The binder covered a helical stretch of a DUF2383 domain-containing protein from Pseudomonas, a surface where leucines, alanines and a tyrosine lay among arginines. Every structure and outcome here was computed; none came from measurement.

Target sequence: MNDKTHTLNELIEITRDGERFYRHALGEVKSPELRQVFEEMAQVKNAVIQALAVKVAAGDEHPAQGGTLSGRLREAYADARAGLASDKDATYIVQLEATEDRILAAYEDALKEADADVQALLGIELPKIRACHARMSALKKSLA

Starting minibinder: MSKKERAQRALRKFRDKAEDLIEEFIDGGGSDDETKELKDEADPYIDDLEEVIREAEEEDEEDDDDDDD

In silico complex, binder last:
Amino acid sequence: MNDKTHTLNELIEITRDGERFYRHALGEVKSPELRQVFEEMAQVKNAVIQALAVKVAAGDEHPAQGGTLSGRLREAYADARAGLASDKDATYIVQLEATEDRILAAYEDALKEADADVQALLGIELPKIRACHARMSALKKSLA
Amino acid sequence: MSKKERAQRALRKFRDKAEDLIEEFIDGGGSDDETKELKDEADPYIDDLEEVIREAEEEDEEDDDDDDD
């Protein structure tokens, strides 16, 4: 697996962590408005994953099929904190916003070292990641 | 259920899930080094939940000292 494929597969994995976390949180939160937001976020993550996977496959490499165990561990932690909280929905907002921070940081780091080919791809996909991050950051701020 | 009891339950649930994930990883052929990294990654979460238990104990003790009998 070459460096380009390794970088893209790391992004696929961390983005899939986000998609799975949103879909998990969908089953846990009470607010219908919040469930709609989480579903939209999961759909955006899935679309970005597909675009990255196409690029990996176009290079005759195998796109990552999963997320990370660290991501599943973070989901378990979020569930534990939600069990303690008087406002469980707020707990999931906080934890998903932290996940968005990690995802955005990974994309920005990848961009720093990207060749022109990956830069072009991330030029299309990174605005979507930034928008997801901004939306969850605003939701978290509204809790204060 | 008291705040302390909820926190203790939350810690137990987290530990049980973390152990399940680690067992899945090992059963899937995960390396000893990667297994240790995952366990180390869980430690800060455990520490946080233990702190919540300690805070709950302190709150219960302070409230009980001002008994309203």

Two binder helices met the target between L69 and L84. Below, residues in that range are the target's, and lower numbers are the binder's. The starting design served as the initial running best.

The first variant combined A7L, E24Q and Y45F. A7 had grazed L84, E24 had formed a salt bridge with R72, and Y45 had packed against L73, R74 and Y77. Swapped into the running best, the trio severely impaired predicted binding. L7 reached L84 and F45 kept the tyrosine's partners, but neutral Q24 lost the salt bridge, a possible cause.

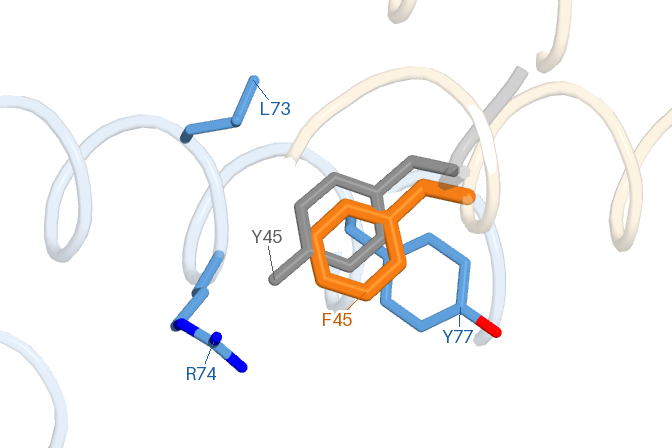
Y45F beside the target's L73, R74 and Y77, with the old side chain gray, the new one orange and target residues blue. These views use one predicted model apiece and draw its polar contacts as dashes; the description keeps to bonds found in a majority of the models.

Next came A7H, E24N and L38E, the last replacing a leucine that rested on L69 and L73. These rendered the modelled binder far less sticky. The pose shifted, H7 landed on L69, and neither N24 nor E38 held a steady contact. A carboxylate probably suited those target leucines poorly.

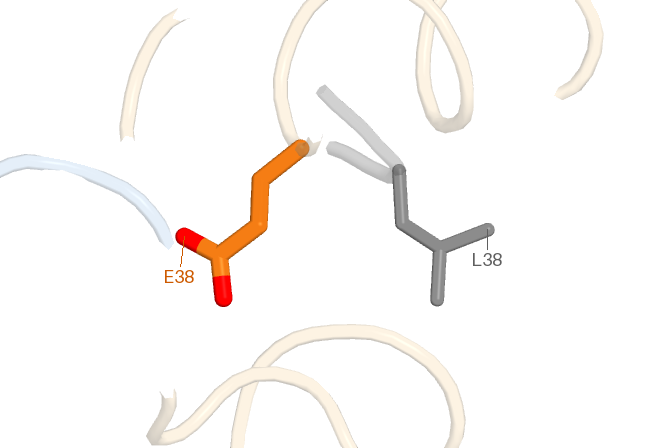
L38E, with the old binder overlaid on the new pose and no target residue near enough to draw.

A10V, D48L and L49M altered residues that had touched A80 and L84 (A10), Y77 and R81 (D48), and Y77 and A80 (L49). This binder was predicted to underperform the running best badly. It had no reliable placement, so contacts could not explain the loss.

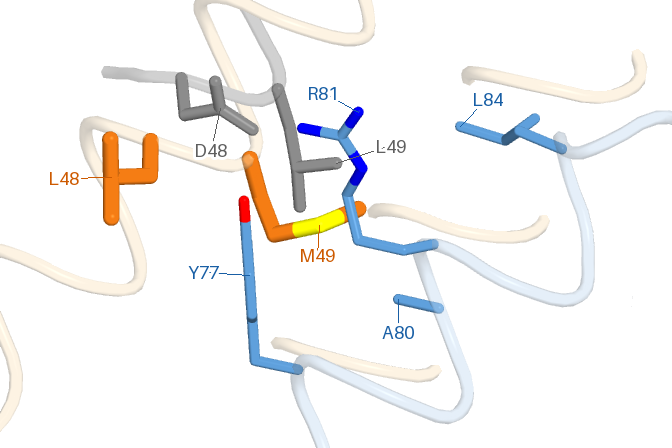
L49M and D48L near the target's Y77, A80, R81 and L84.

E24D, L49E and V52M changed the partners of R72, of Y77 and A80, and of L84, respectively. According to the model, they decreased binding sharply. The pose became uncertain, perhaps because E49 brought charge to a nonpolar patch.

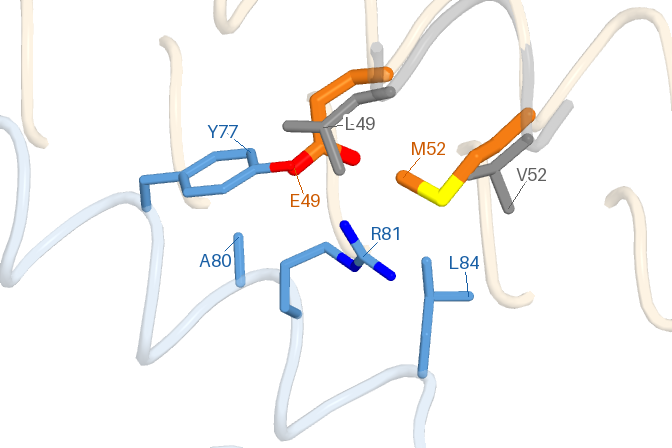
L49E and V52M near the target's Y77, A80, R81 and L84.

R6N, A10K and F14K followed. R6 had brushed G83 and L84, A10 had met A80 and L84, and F14 had lain against L73, A76 and Y77. The swaps greatly impaired predicted binding, leaving no trustworthy pose. Burying two lysines against hydrophobic surface was plausibly costly.

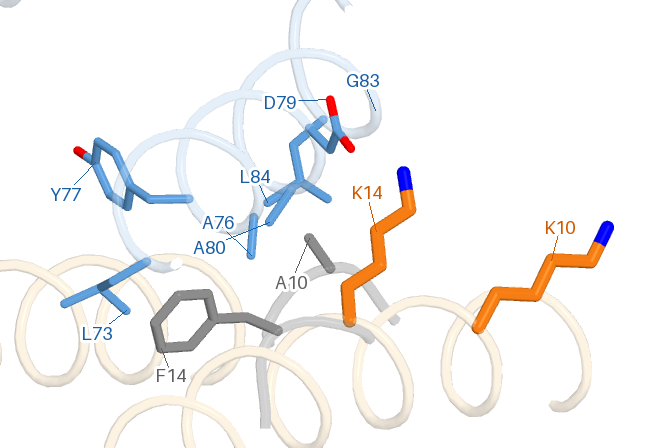
F14K and A10K by the target's L73, A76, Y77, D79, A80, G83 and L84.

Another variant joined A10I, R15K and Y45F. A10 had sat on A80 and L84, Y45 on L73, R74 and Y77, and R15 on nothing consistently. The modelled binder came out stickier and became the running best. I10 added G83 to its contacts, F45 kept the same partners, and K15 stayed free. Elsewhere, R6 hydrogen-bonded to the G83 backbone, L49 reached R81 and I53 reached L84. Fuller packing may have helped, though no swap was isolated.

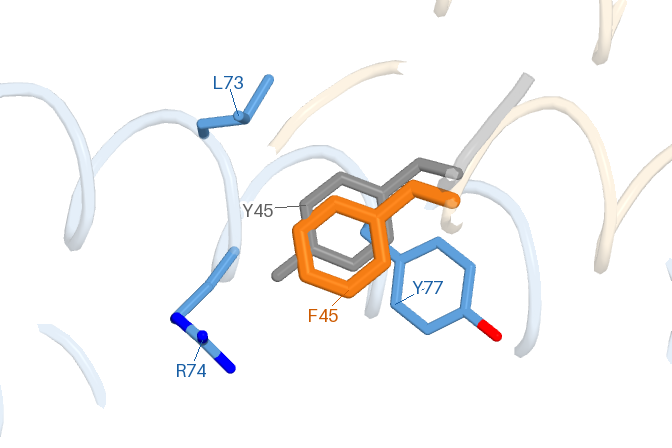
Y45F against the target's L73, R74 and Y77.

F14L, A42Y and D48L were then tried. F14 had contacted L73, A76 and Y77, A42 had touched L73, and D48 had hydrogen-bonded to Y77. The variant fell far below the running best in predicted binding and could not be placed dependably. Shrinking one core residue while enlarging another may have spoiled the fit.

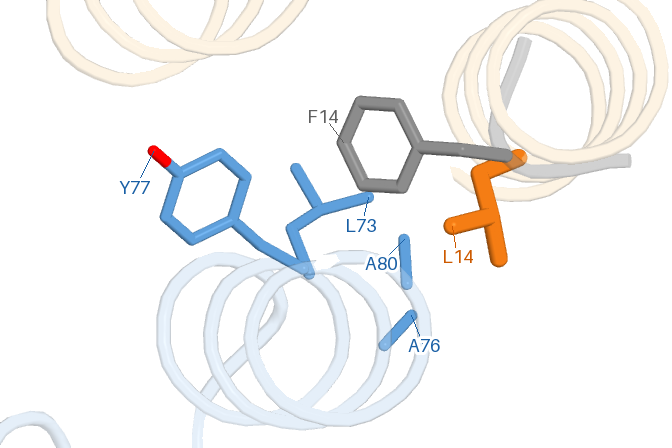
F14L near the target's L73, A76, Y77 and A80.

I10V alone removed one carbon from the side chain covering A80, G83 and L84. According to the model, it decreased binding. V10 no longer reached G83, and I53 lost L84, suggesting that isoleucine's extra length helped fill this end of the interface.

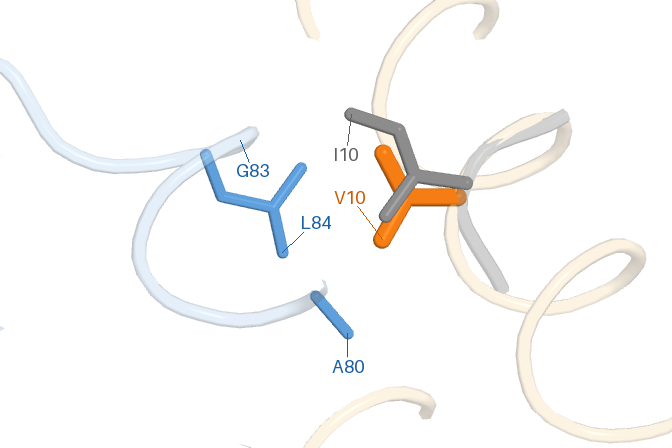
I10V beside the target's A80, G83 and L84.

E24A, L38M and E41R came together. E24 had paired with R72, and L38 had touched L69. E41 had hydrogen-bonded to S70, packed on S70 and L73, and formed a salt bridge with R74. The combination impaired predicted binding. M38 kept L69, but both salt bridges vanished and R41 only skimmed the target, possibly repelled by R74.

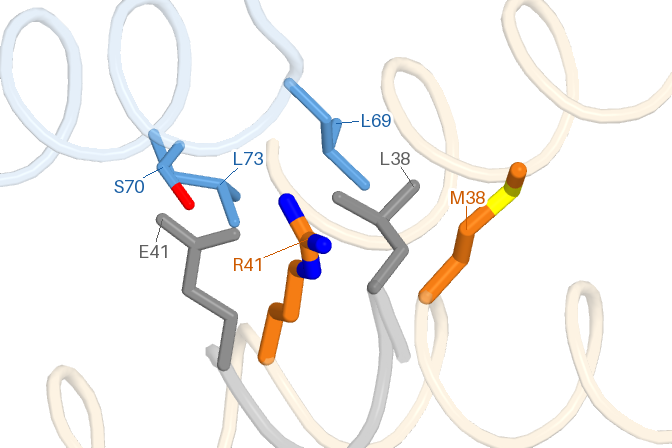
E41R and L38M near the target's L69, S70 and L73, with the old binder overlaid on the new pose.

R6Y, E41D and D68S changed the partner of the G83 backbone, the partner of S70, L73 and R74, and a loop residue without steady contacts. They left the modelled binder less sticky. Y6 merely grazed G83 and S68 stayed free. D41 kept only the S70 hydrogen bond, apparently too short to reach L73 and R74.

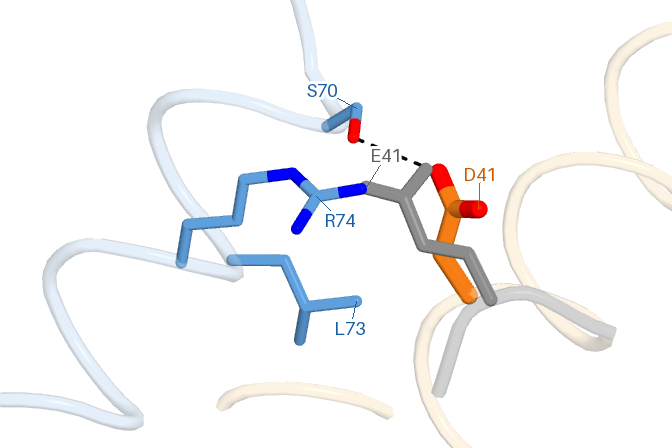
E41D by the target's S70, L73 and R74.

D33G replaced a residue with no lasting target contact. This binder roughly matched the running best in predicted binding and was not kept. G33 also made no contact. R6 lost its hydrogen bond to G83, which therefore seemed dispensable.

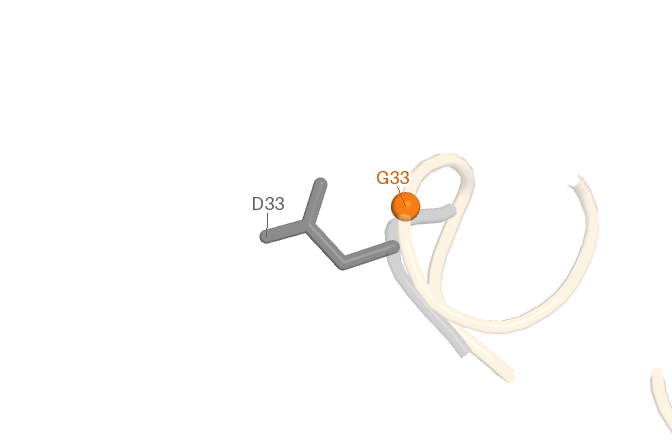
D33G, with no target residue near enough to draw.

K17R, A18S and E41A followed. K17 had touched A76 near the like-charged R72, A18 had brushed L73, and E41 had engaged S70, L73 and R74. In the model, binding decreased steeply. R17 remained near R72 but lost A76, while S18 and A41 only grazed L73. The lost packing and polar contacts probably contributed.

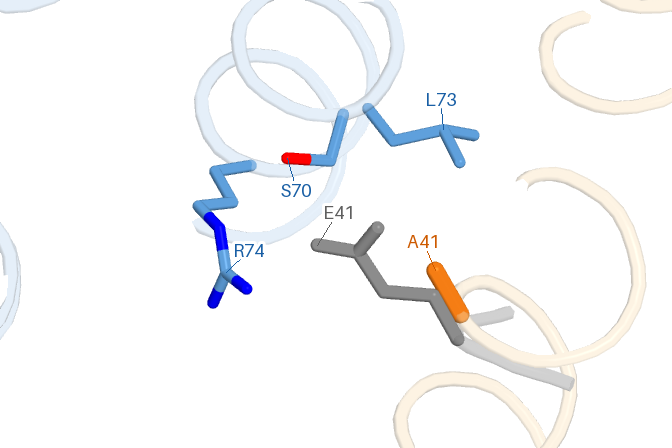
E41A by the target's S70, L73 and R74.

E41L changed only that glutamate, with its hydrogen bond and salt bridge. Swapped into the running best, it did not appreciably alter predicted binding and was set aside. L41 packed against S70, L73 and R74, so nonpolar contact apparently compensated for the polar bonds. Reaching all three residues seemed to matter more than carrying a negative charge.

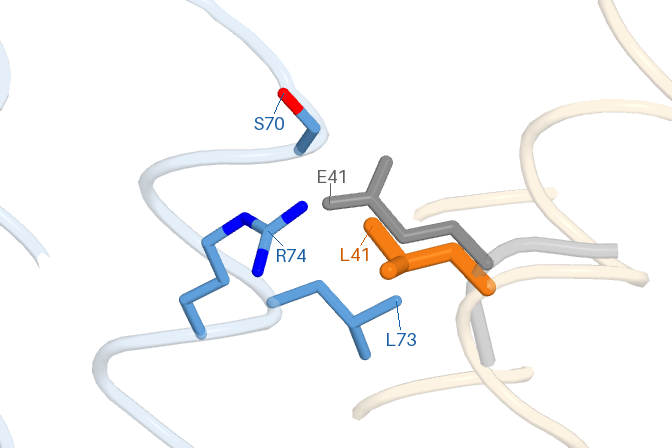
E41L against the target's S70, L73 and R74.

F25M, L38I and I53L changed two residues resting on L69 and one on L84. The modelled binder was about as sticky as before, and the running best stood. M25 and I38 kept L69, whereas L53 lost L84. Small opposing effects could have cancelled.

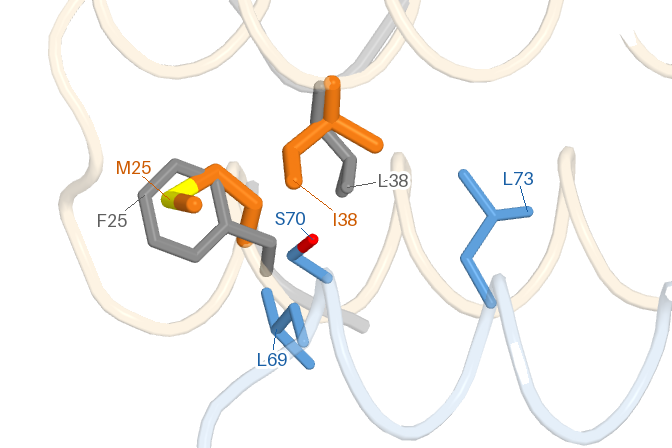
L38I and F25M near the target's L69, S70 and L73.

L21R, L49V and I53Q altered residues packed against R72 and L73 (L21), Y77, A80 and R81 (L49), and L84 (I53). This binder was predicted to underperform by a wide margin, with no credible pose. An arginine facing R72 and the loss of hydrophobic bulk were both plausible causes.

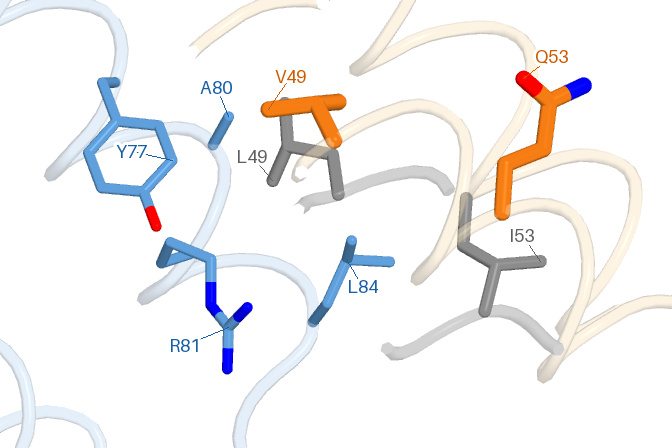
L49V and I53Q near the target's Y77, A80, R81 and L84.

L49F alone enlarged the side chain lying on Y77, A80 and R81. According to the model, it decreased binding greatly. F49 kept those partners and gained L84, but V52 and I53 both lost L84. The ring seemed to gain its contact at its neighbours' expense.

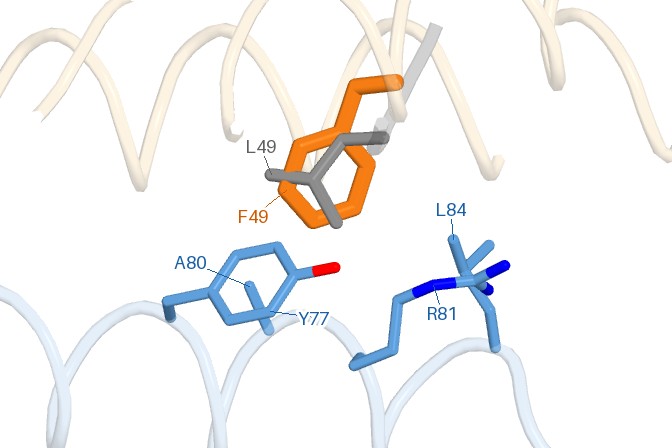
L49F among the target's Y77, A80, R81 and L84.

F25M was then tried by itself, at a position touching L69. It boosted predicted binding and became the running best. M25 still met L69 and E24 now did too, while R6 lost its G83 hydrogen bond and E41 its packing on S70. Flexible methionine may have fitted around L69 better than a rigid ring, a benefit perhaps masked earlier by L38I or I53L.

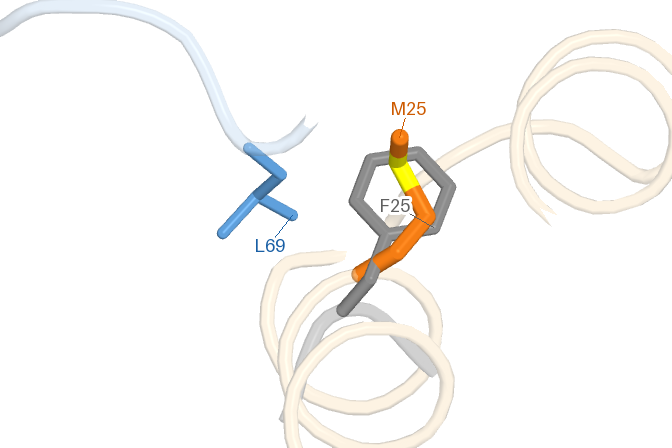
F25M beside the target's L69.

A7K lengthened a residue that had just brushed L84. It rendered the modelled binder neither noticeably more nor less sticky, and was not kept. K7 packed on L84 and R6 regained its bond to G83, but these peripheral contacts apparently added little.

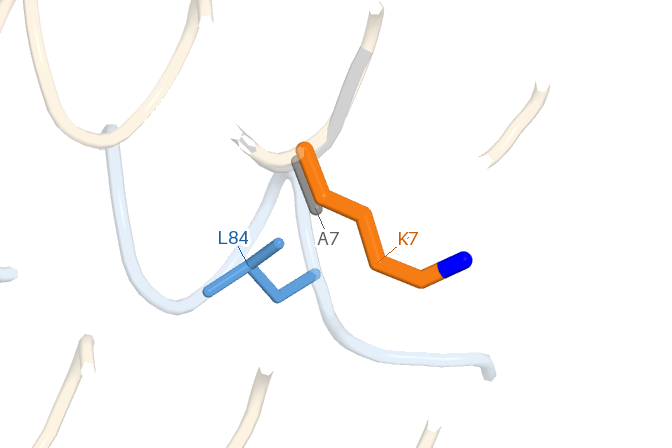
A7K beside the target's L84.

The overall best carried A10I, R15K, F25M and Y45F. It was predicted to outbind the starting design, with a confidently modelled interface.

Final sequence: MSKKERAQRILRKFKDKAEDLIEEMIDGGGSDDETKELKDEADPFIDDLEEVIREAEEEDEEDDDDDDD

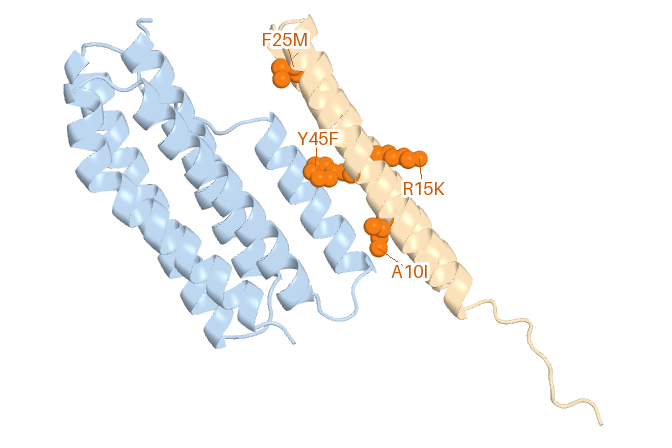
The final complex, with the target pale blue, the binder pale orange and side chains changed from the start as orange spheres.

The predictions favored a closely fitted hydrophobic face along the target's helix. Single swaps gave the clearest preferences: isoleucine over valine at binder position 10, against A80, G83 and L84; methionine over phenylalanine at 25, against L69; and leucine over phenylalanine at 49, against Y77, A80 and R81. Aromatic F14 and F45 covered L73 and Y77, supported by L21, L38, A42, V52 and I53, though their separate contributions were not established.

At the edges, position 41 did about equally well with glutamate or leucine, both reaching L73 and R74. E24, paired with R72, and D48, against Y77, looked worth keeping, although they were only ever replaced alongside other residues. The predictions argued against placing charges on the nonpolar face, shortening side chains that spanned several target residues, and adding bulk that displaced neighbours.